# Fitting a nanobody to a DUF3455 domain

How does a binder cover a greasy patch of protein while satisfying the polar backbone around it? This site on a DUF3455 domain-containing protein from a Verrucomicrobiota bacterium combines strands rich in nonpolar side chains with loops that carry acidic ones. All structures and binding effects described here come from computation rather than measurement.

Target sequence: MQAHRTWSLGLVLILLAVQQQSALPEDFPGMAVPENSAIVLAVAADGVQIYESKPNPSGGMQWSLKAPEAELKSASGDVLGRHTAGPSWILNDGSAIVGSLPPLKNVAAPGSISWLLLAVKAKSGSGTLDKVDYVMRVATDGGLAPADLPTAEGETVKVKYHAIYIFLRKF

Starting nanobody: QVQLQESGGGLVQAGGSLRLSCAASGSKTEIHFYGWYRQAPGKQRELVAVIFIPVALYADSVKGRFTISRDNAKNTVYLQMDSLRPEDTAVYYCNAEGGGTGEIDYWGQGTQVTVSS

Folding the sequences together gives this model.
Amino acid sequence: MQAHRTWSLGLVLILLAVQQQSALPEDFPGMAVPENSAIVLAVAADGVQIYESKPNPSGGMQWSLKAPEAELKSASGDVLGRHTAGPSWILNDGSAIVGSLPPLKNVAAPGSISWLLLAVKAKSGSGTLDKVDYVMRVATDGGLAPADLPTAEGETVKVKYHAIYIFLRKF
Amino acid sequence: QVQLQESGGGLVQAGGSLRLSCAASGSKTEIHFYGWYRQAPGKQRELVAVIFIPVALYADSVKGRFTISRDNAKNTVYLQMDSLRPEDTAVYYCNAEGGGTGEIDYWGQGTQVTVSS
Repeated sequence: MQAHRTWSLGLVLILLAVQQQSALPEDFPGMAVPENSAIVLAVAADGVQIYESKPNPSGGMQWSLKAPEAELKSASGDVLGRHTAGPSWILNDGSAIVGSLPPLKNVAAPGSISWLLLAVKAKSGSGTLDKVDYVMRVATDGGLAPADLPTAEGETVKVKYHAIYIFLRKF
Repeated sequence: QVQLQESGGGLVQAGGSLRLSCAASGSKTEIHFYGWYRQAPGKQRELVAVIFIPVALYADSVKGRFTISRDNAKNTVYLQMDSLRPEDTAVYYCNAEGGGTGEIDYWGQGTQVTVSS
């Protein structure tokens, strides 16, 4: 009876490993932090990747990323801003940035949209994002285009995703 | 208000190991983000490692040699430094987010690491 009510040591170890979620180095995609930088802000993002159907150059239709739409939240869950087309990040303090494409780094993440490092190409407003030079997207979940291809041009689909965005400034 | 205290620095031979600790006190909310930075004499401070649930990331110069980890029960983050090189000689600083706002605004006093050849 006592052994059946207590979590097995294995379950406790699994829970501790999951809670830590700090992957050993071999579990990472090949993403690295830029050494000559400092972290300004880190947020969780919940939202969607919006895909639209477009002709595939090799024939038929394909899903093409149109835009993200996500809320940006602090660790405590406070909504700090939003993420949308550009790609852009807009905070409630009035500061906003636009990322440059293509990304400086694009690292495949199994089962989700990739991890990215983007340079900032434009800034507006005033606030926390004023000094940000890079944005990283990491710890992604979901957001991949549907496996079922679209049949007609102009169809849209919203696919849920989660990510962590890390905003960095150059030293 | 959060206070960060680093410990574990010192003098070590090249190829050796050290473990740095950063203990956080005074936080009203769980701290979700910690970073380690280092600054060698005459150089700019540089980012070494970050841990932010569920992610740990490293600078290229330390990948495979350094490991960041945390102990939530002790509100402490660690930097295990293995295969140390003279180029790792620096003051190491811990930082953390303040109050769950997502902004990174608390810094420790620093701990010296010296790696002799």

Numbering runs sequentially along each chain, without an antibody scheme. Every swap is in the nanobody, and each variant is compared with the baseline, the best design so far.

## The three CDR loops

What happens with F to L at position 52, in CDR2? The variant ranks far worse. F52 rests against target I164, whereas the smaller leucine meets I166, and binder L47 loses its backbone hydrogen bond with target E35. The broad ring may help seat the nanobody, and it stays.

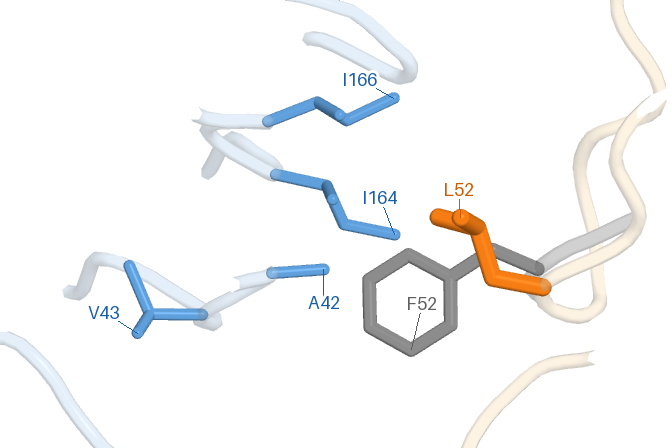
F to L at position 52, with the old side chain gray, the new one orange, and target A42, V43, I164 and I166 blue. Each close-up shows one of several predicted models, with close polar atoms joined by dashes; a bond that most other predictions lack is treated as absent in the text.

How about F to W at position 33, L to F at position 57 and G to V at position 100, one swap per CDR? This combination is predicted to bind far worse. In the baseline, F33 touches target I39 and A42, L57 touches target M31, V33 and M136, and the G100 backbone bonds to target S74 and S76. All three swaps add bulk, but the variant cannot be placed reliably, so crowding is only a guess.

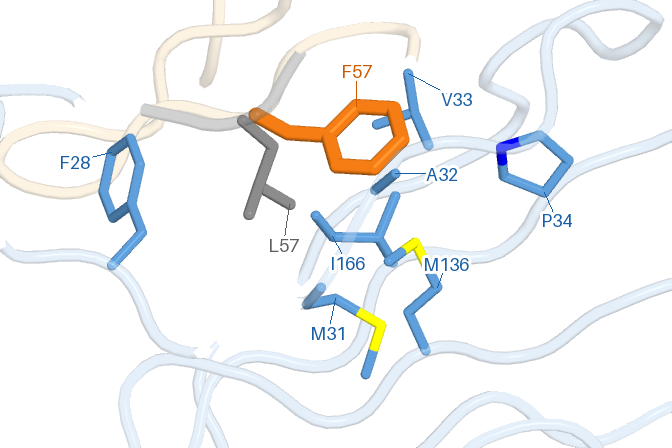
L to F at position 57, overlaid on the earlier pose near target M31, V33 and M136.

Within CDR3, what comes of G to E at position 98 with T to S at position 101? The pair underperforms badly in silico. G98 has no stable partner, and T101 only grazes target L41, S74 and L80. These sparse contacts do not explain the loss, and the variant yields no dependable pose.

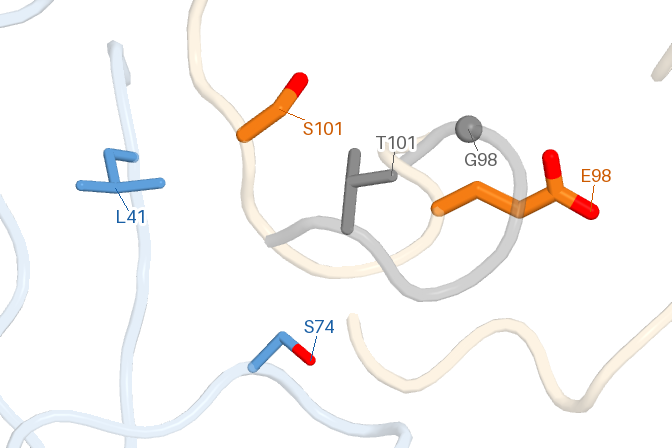
G to E at position 98 and T to S at position 101, overlaid on the earlier pose near target L41 and S74.

What if P to R at position 54, in CDR2, joins G to L at position 99 and G to A at position 102, in CDR3? The variant is expected to be a far stronger binder and becomes the baseline. R54 makes a backbone hydrogen bond with target E26 and L99 brushes target S76, where neither predecessor had a steady contact. Position 102 loses its bond to target A42.

The pose shifts too, bringing binder F52, I53 and T-free V55 against target V43, A75 and I164, respectively. Removing proline may free the backbone to pair with the target, but no single swap can take the credit.

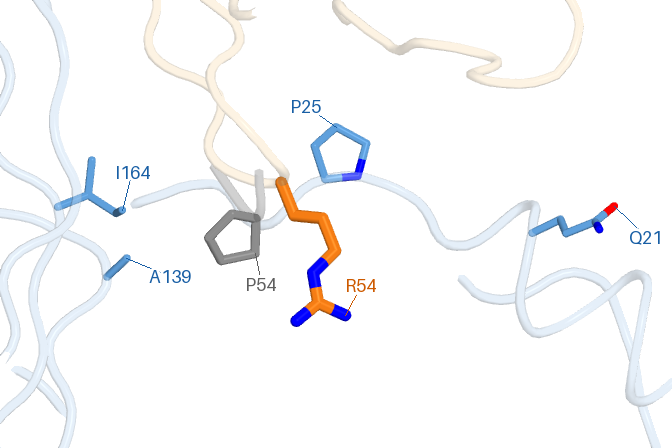
P to R at position 54, with target Q21, P25, A139 and I164.

## CDR1 and CDR2

In CDR1, what does H to L at position 32 do? It ranks worse. Histidine lies against target A75, while leucine only skims target I164. Binder R54 gains a salt bridge with target E26, apparently too little to compensate, so H32 stays.

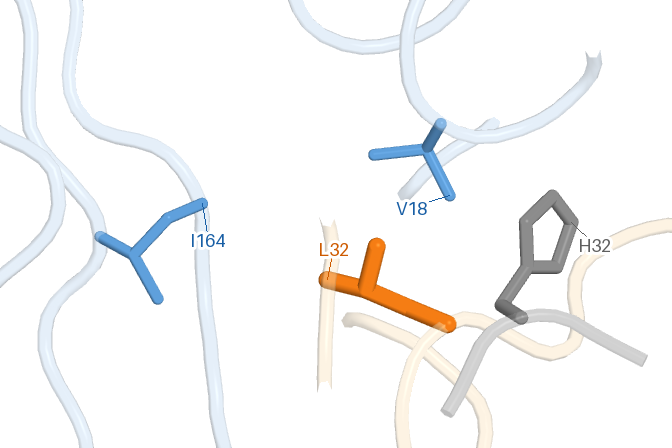
H to L at position 32 near target V18 and I164, with the old binder overlaid on the new pose.

And L to Y at position 57, in CDR2? Predicted binding is far worse. L57 now nestles among target F28, M136, V138 and I166, all nonpolar. A bigger, rigid ring may fit poorly there, although no trustworthy pose emerges to confirm this.

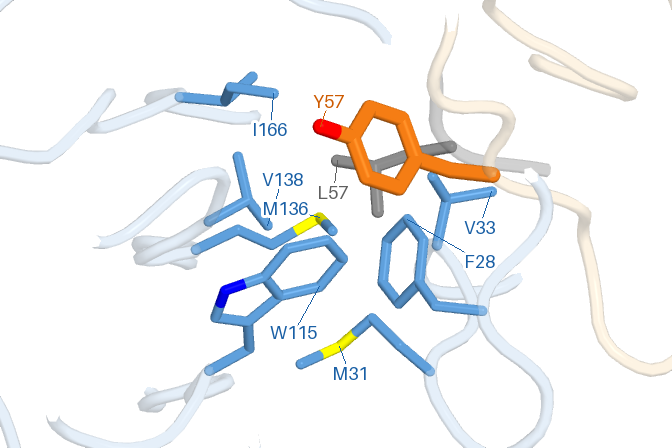
L to Y at position 57, among target F28, M136, V138 and I166.

Nearby, how does V to T at position 55 fare? It outperforms the baseline in silico and is carried forward. Both side chains contact target F28 and I164, so the contacts do not explain the gain. Threonine keeps valine's branched shape, and its hydroxyl may suit a partly exposed spot.

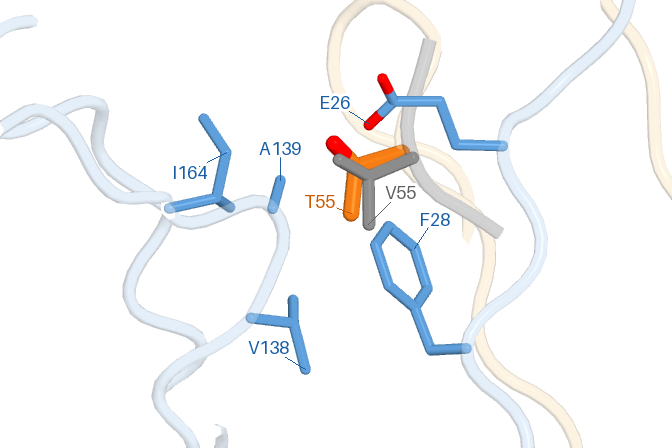
V to T at position 55, with target E26, F28 and I164.

Does I to F at position 31, in CDR1, matter? The variant ranks about the same and is not kept. Neither residue engages the target steadily, which may be why the ring is tolerated. Binder H32 also leaves target A75, suggesting that this contact alone does not explain histidine's value.

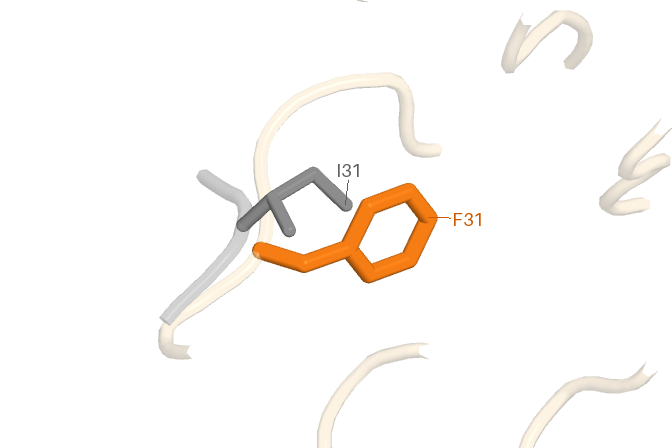
I to F at position 31, with no target residue close enough to draw.

Back in CDR2, what about L to K at position 57 with Y to F at position 58? A far weaker binder is expected. L57 lies against target M136, V138 and I166, and Y58 pairs its backbone with target V33. The variant has no reliable pose, but burying lysine's charge among nonpolar groups is a plausible cost.

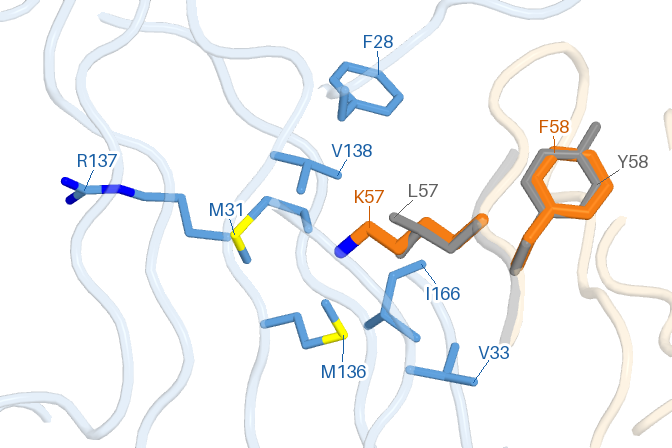
L to K at position 57 and Y to F at position 58, overlaid on the earlier pose near target V33, M136, V138 and I166.

What does Y to L at position 58 do alone? Predicted binding is essentially unchanged, and the baseline stands. The bond to target V33 survives, since it needs only backbone atoms. This tolerance points toward lysine as the trouble in the preceding pair.

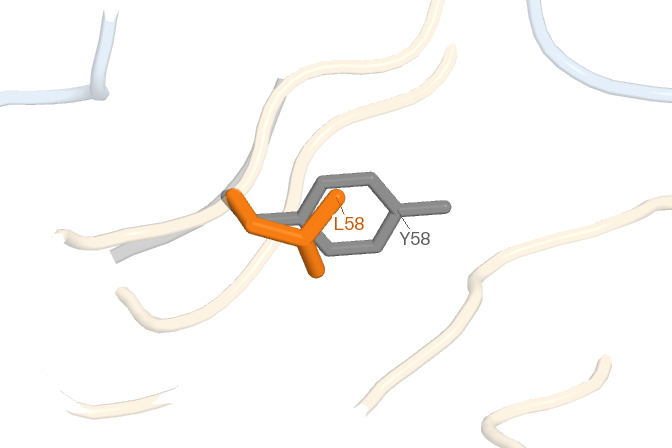
Y to L at position 58, with no target residue within drawing range.

## CDR3 and its neighbours

What follows from A to T at position 56, in CDR2, with E to M at position 97, in CDR3? The pair is predicted to bind better and becomes the baseline. A56 only grazes target P25, E26 and F28, whereas T56 hydrogen-bonds to the target's E26 backbone. E97 has no steady partner, whereas M97 reaches target I39. Each new side chain suits its partner, polar with polar and nonpolar with nonpolar, but the pose also shifts and their contributions cannot be separated.

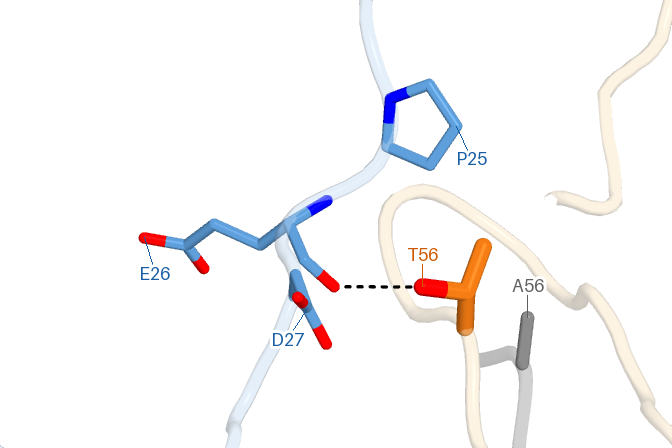
A to T at position 56, beside target P25, E26 and D27.

Across the three loops, how do F to S at position 33, I to V at position 51 and L to G at position 99 fare? Together they rank far worse. F33 touches target A42, and I51 touches target P25. L99 by now sits against target A42, V43, A75 and I164, with a backbone bond to A75. None of the smaller replacements holds a contact and the nanobody moves, suggesting that too much nonpolar surface is gone.

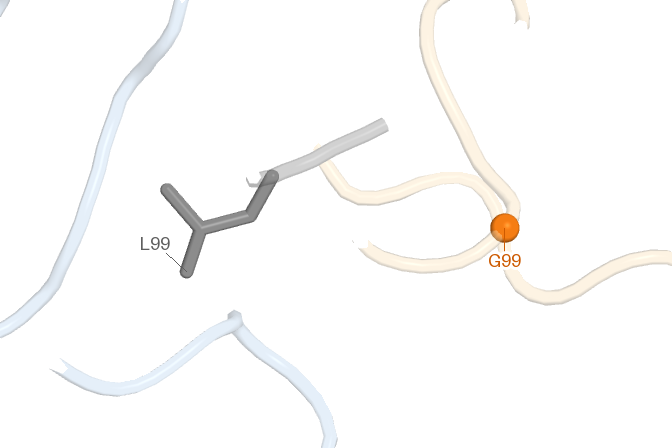
L to G at position 99, with the old binder overlaid on the new pose and no target residue near enough to draw.

What about G to N at position 100, in CDR3? It underperforms by a wide margin in silico. G100 pairs its backbone with target A42; asparagine loses that bond, and the pose shifts. The bond may require a close approach or a backbone shape that glycine adopts most easily.

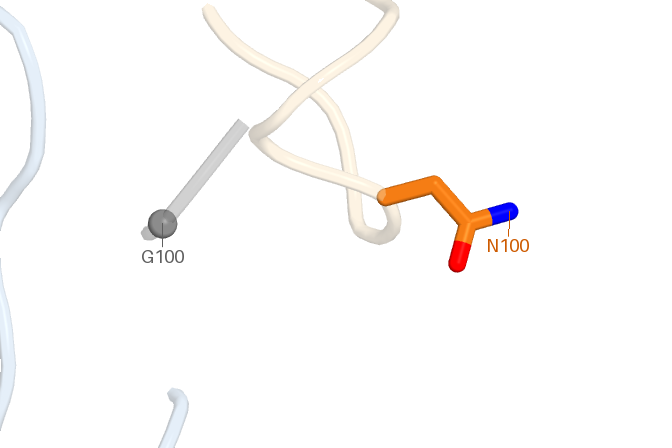
G to N at position 100, with the old binder overlaid on the new pose and no target residue in range.

How does the site receive R to L at position 54, L to F at position 57 and L to Y at position 99? The variant is predicted to bind far worse. Position 54 loses its backbone bond with target E26. F57 keeps target M31 and trades V33 for W115, M136 and V138, while Y99 stays near target A75 without the backbone bond. Binder F52 also leaves target V138 and I166. The rings may push the nanobody into its altered pose, though the blame cannot be divided.

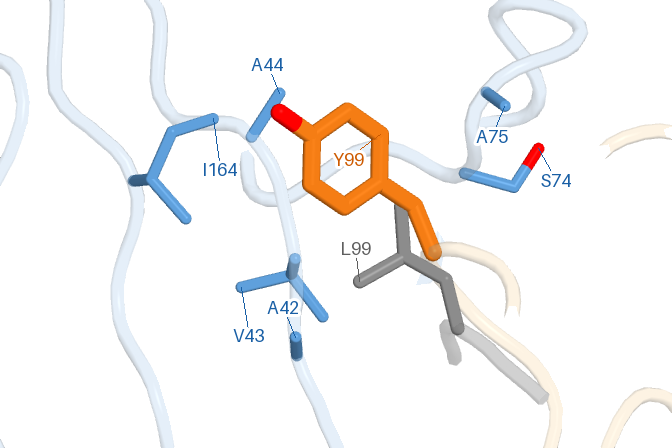
L to Y at position 99, with target A42, S74, A75 and I164.

## Around the target's A42 strand

In CDR1, what does F to L at position 33 change? The ranking stays about level, and the swap is not kept. Leucine touches target A42 just as phenylalanine does, so this contact seems not to need a ring.

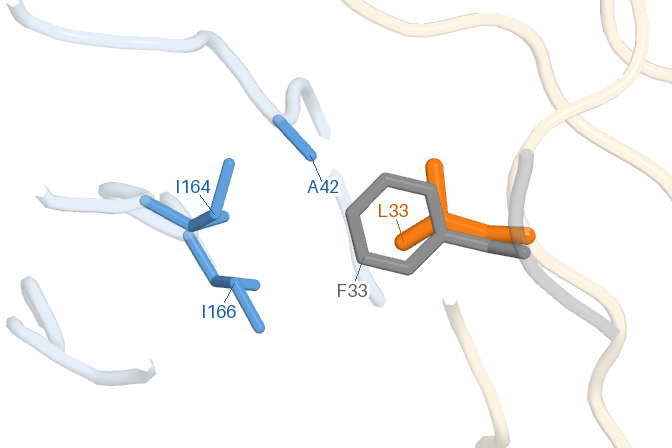
F to L at position 33, with target A42, I164 and I166.

And F to Y at position 33? Expected binding is again similar, so F33 remains. Tyrosine keeps target A42 and adds I39, while binder M97 loses target I39 and binder L99 loses target I164. The gains and losses may cancel.

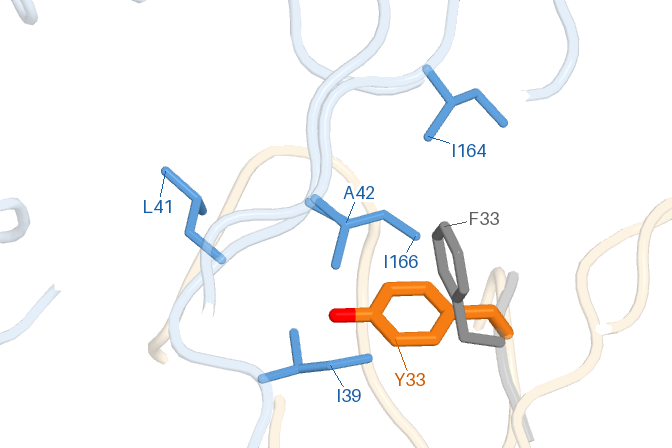
F to Y at position 33, with target I39, L41 and A42.

What if A to V at position 59, in CDR2, accompanies L to I at position 99 and T to E at position 101, in CDR3? The variant roughly matches the baseline in silico and is set aside. V59 firms up a light contact with target V33 and E35, and I99 preserves the backbone bond to target A75. Position 101 goes from grazing target L41 to placing a negative charge near target D78. Added packing may offset that repulsion.

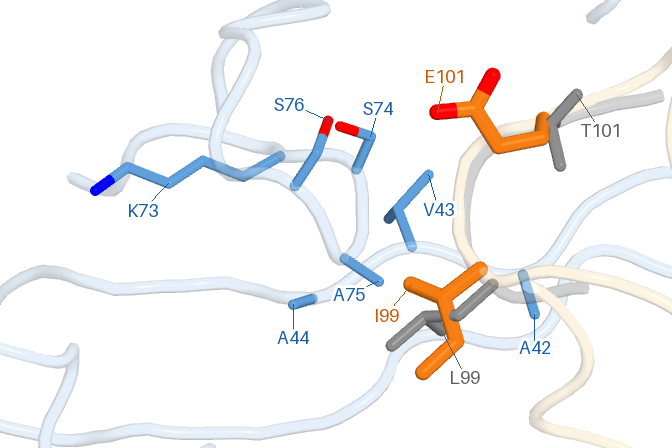
L to I at position 99 and T to E at position 101, with target V43, A44, S74 and A75.

How about K to I at position 28 and T to S at position 29, in CDR1, with T to V at position 101? These rank about the same, leaving the baseline in place. Binder positions 28 and 29 have no steady partner before or after, and V101, like threonine, only brushes target L41. Such peripheral side chains probably have little influence.

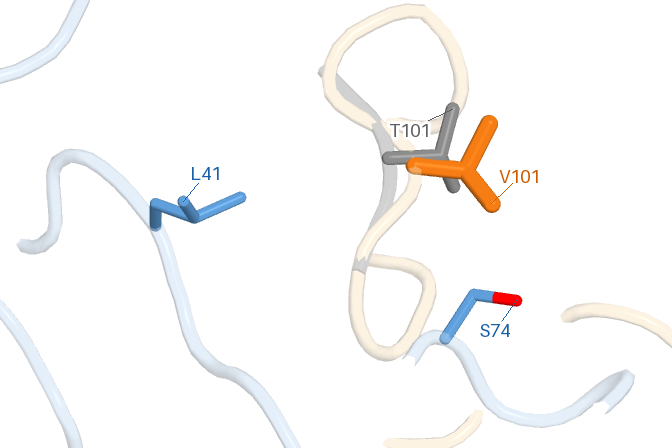
T to V at position 101, near target L41 and S74.

## The whole interface

The best design carries R54, T55, T56, M97, L99 and A102. It is predicted to bind far better than the starting nanobody, with a confidently modelled interface.

Final sequence: QVQLQESGGGLVQAGGSLRLSCAASGSKTEIHFYGWYRQAPGKQRELVAVIFIRTTLYADSVKGRFTISRDNAKNTVYLQMDSLRPEDTAVYYCNAMGLGTAEIDYWGQGTQVTVSS

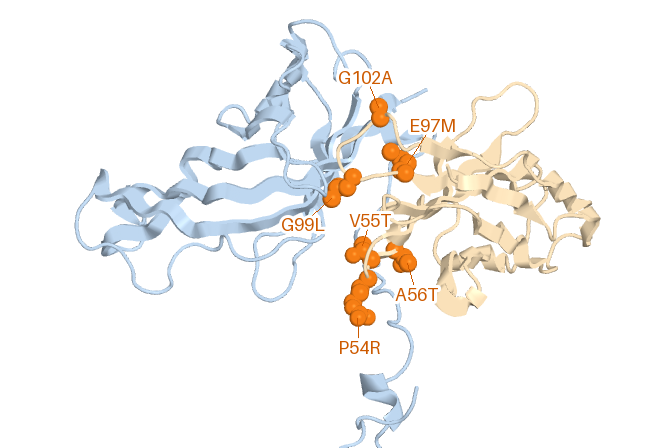
The final complex, with the target pale blue, the binder pale orange and the changed side chains as orange spheres.

So what does this target want? The predictions favor nonpolar packing framed by backbone hydrogen bonds. Binder F52 covers target V138 and I166, binder L57 meets target M31 and V33, and binder L47 and M97 share target I39. Binder positions 54, 58, 99 and 100 pair their backbones with target E26, V33, A75 and A42, respectively.

Single swaps support histidine at binder position 32, phenylalanine at 52, threonine at 55, leucine at 57 and glycine at 100, while 33 accepts phenylalanine, leucine or tyrosine. Combined swaps suggest, less firmly, arginine at 54, a small hydrogen-bond donor at 56, methionine at 97 and a branched nonpolar residue at 99. The predictions argue against a ring or a positive charge at 57, trading the ring at 52 for leucine, and adding a side chain at 100.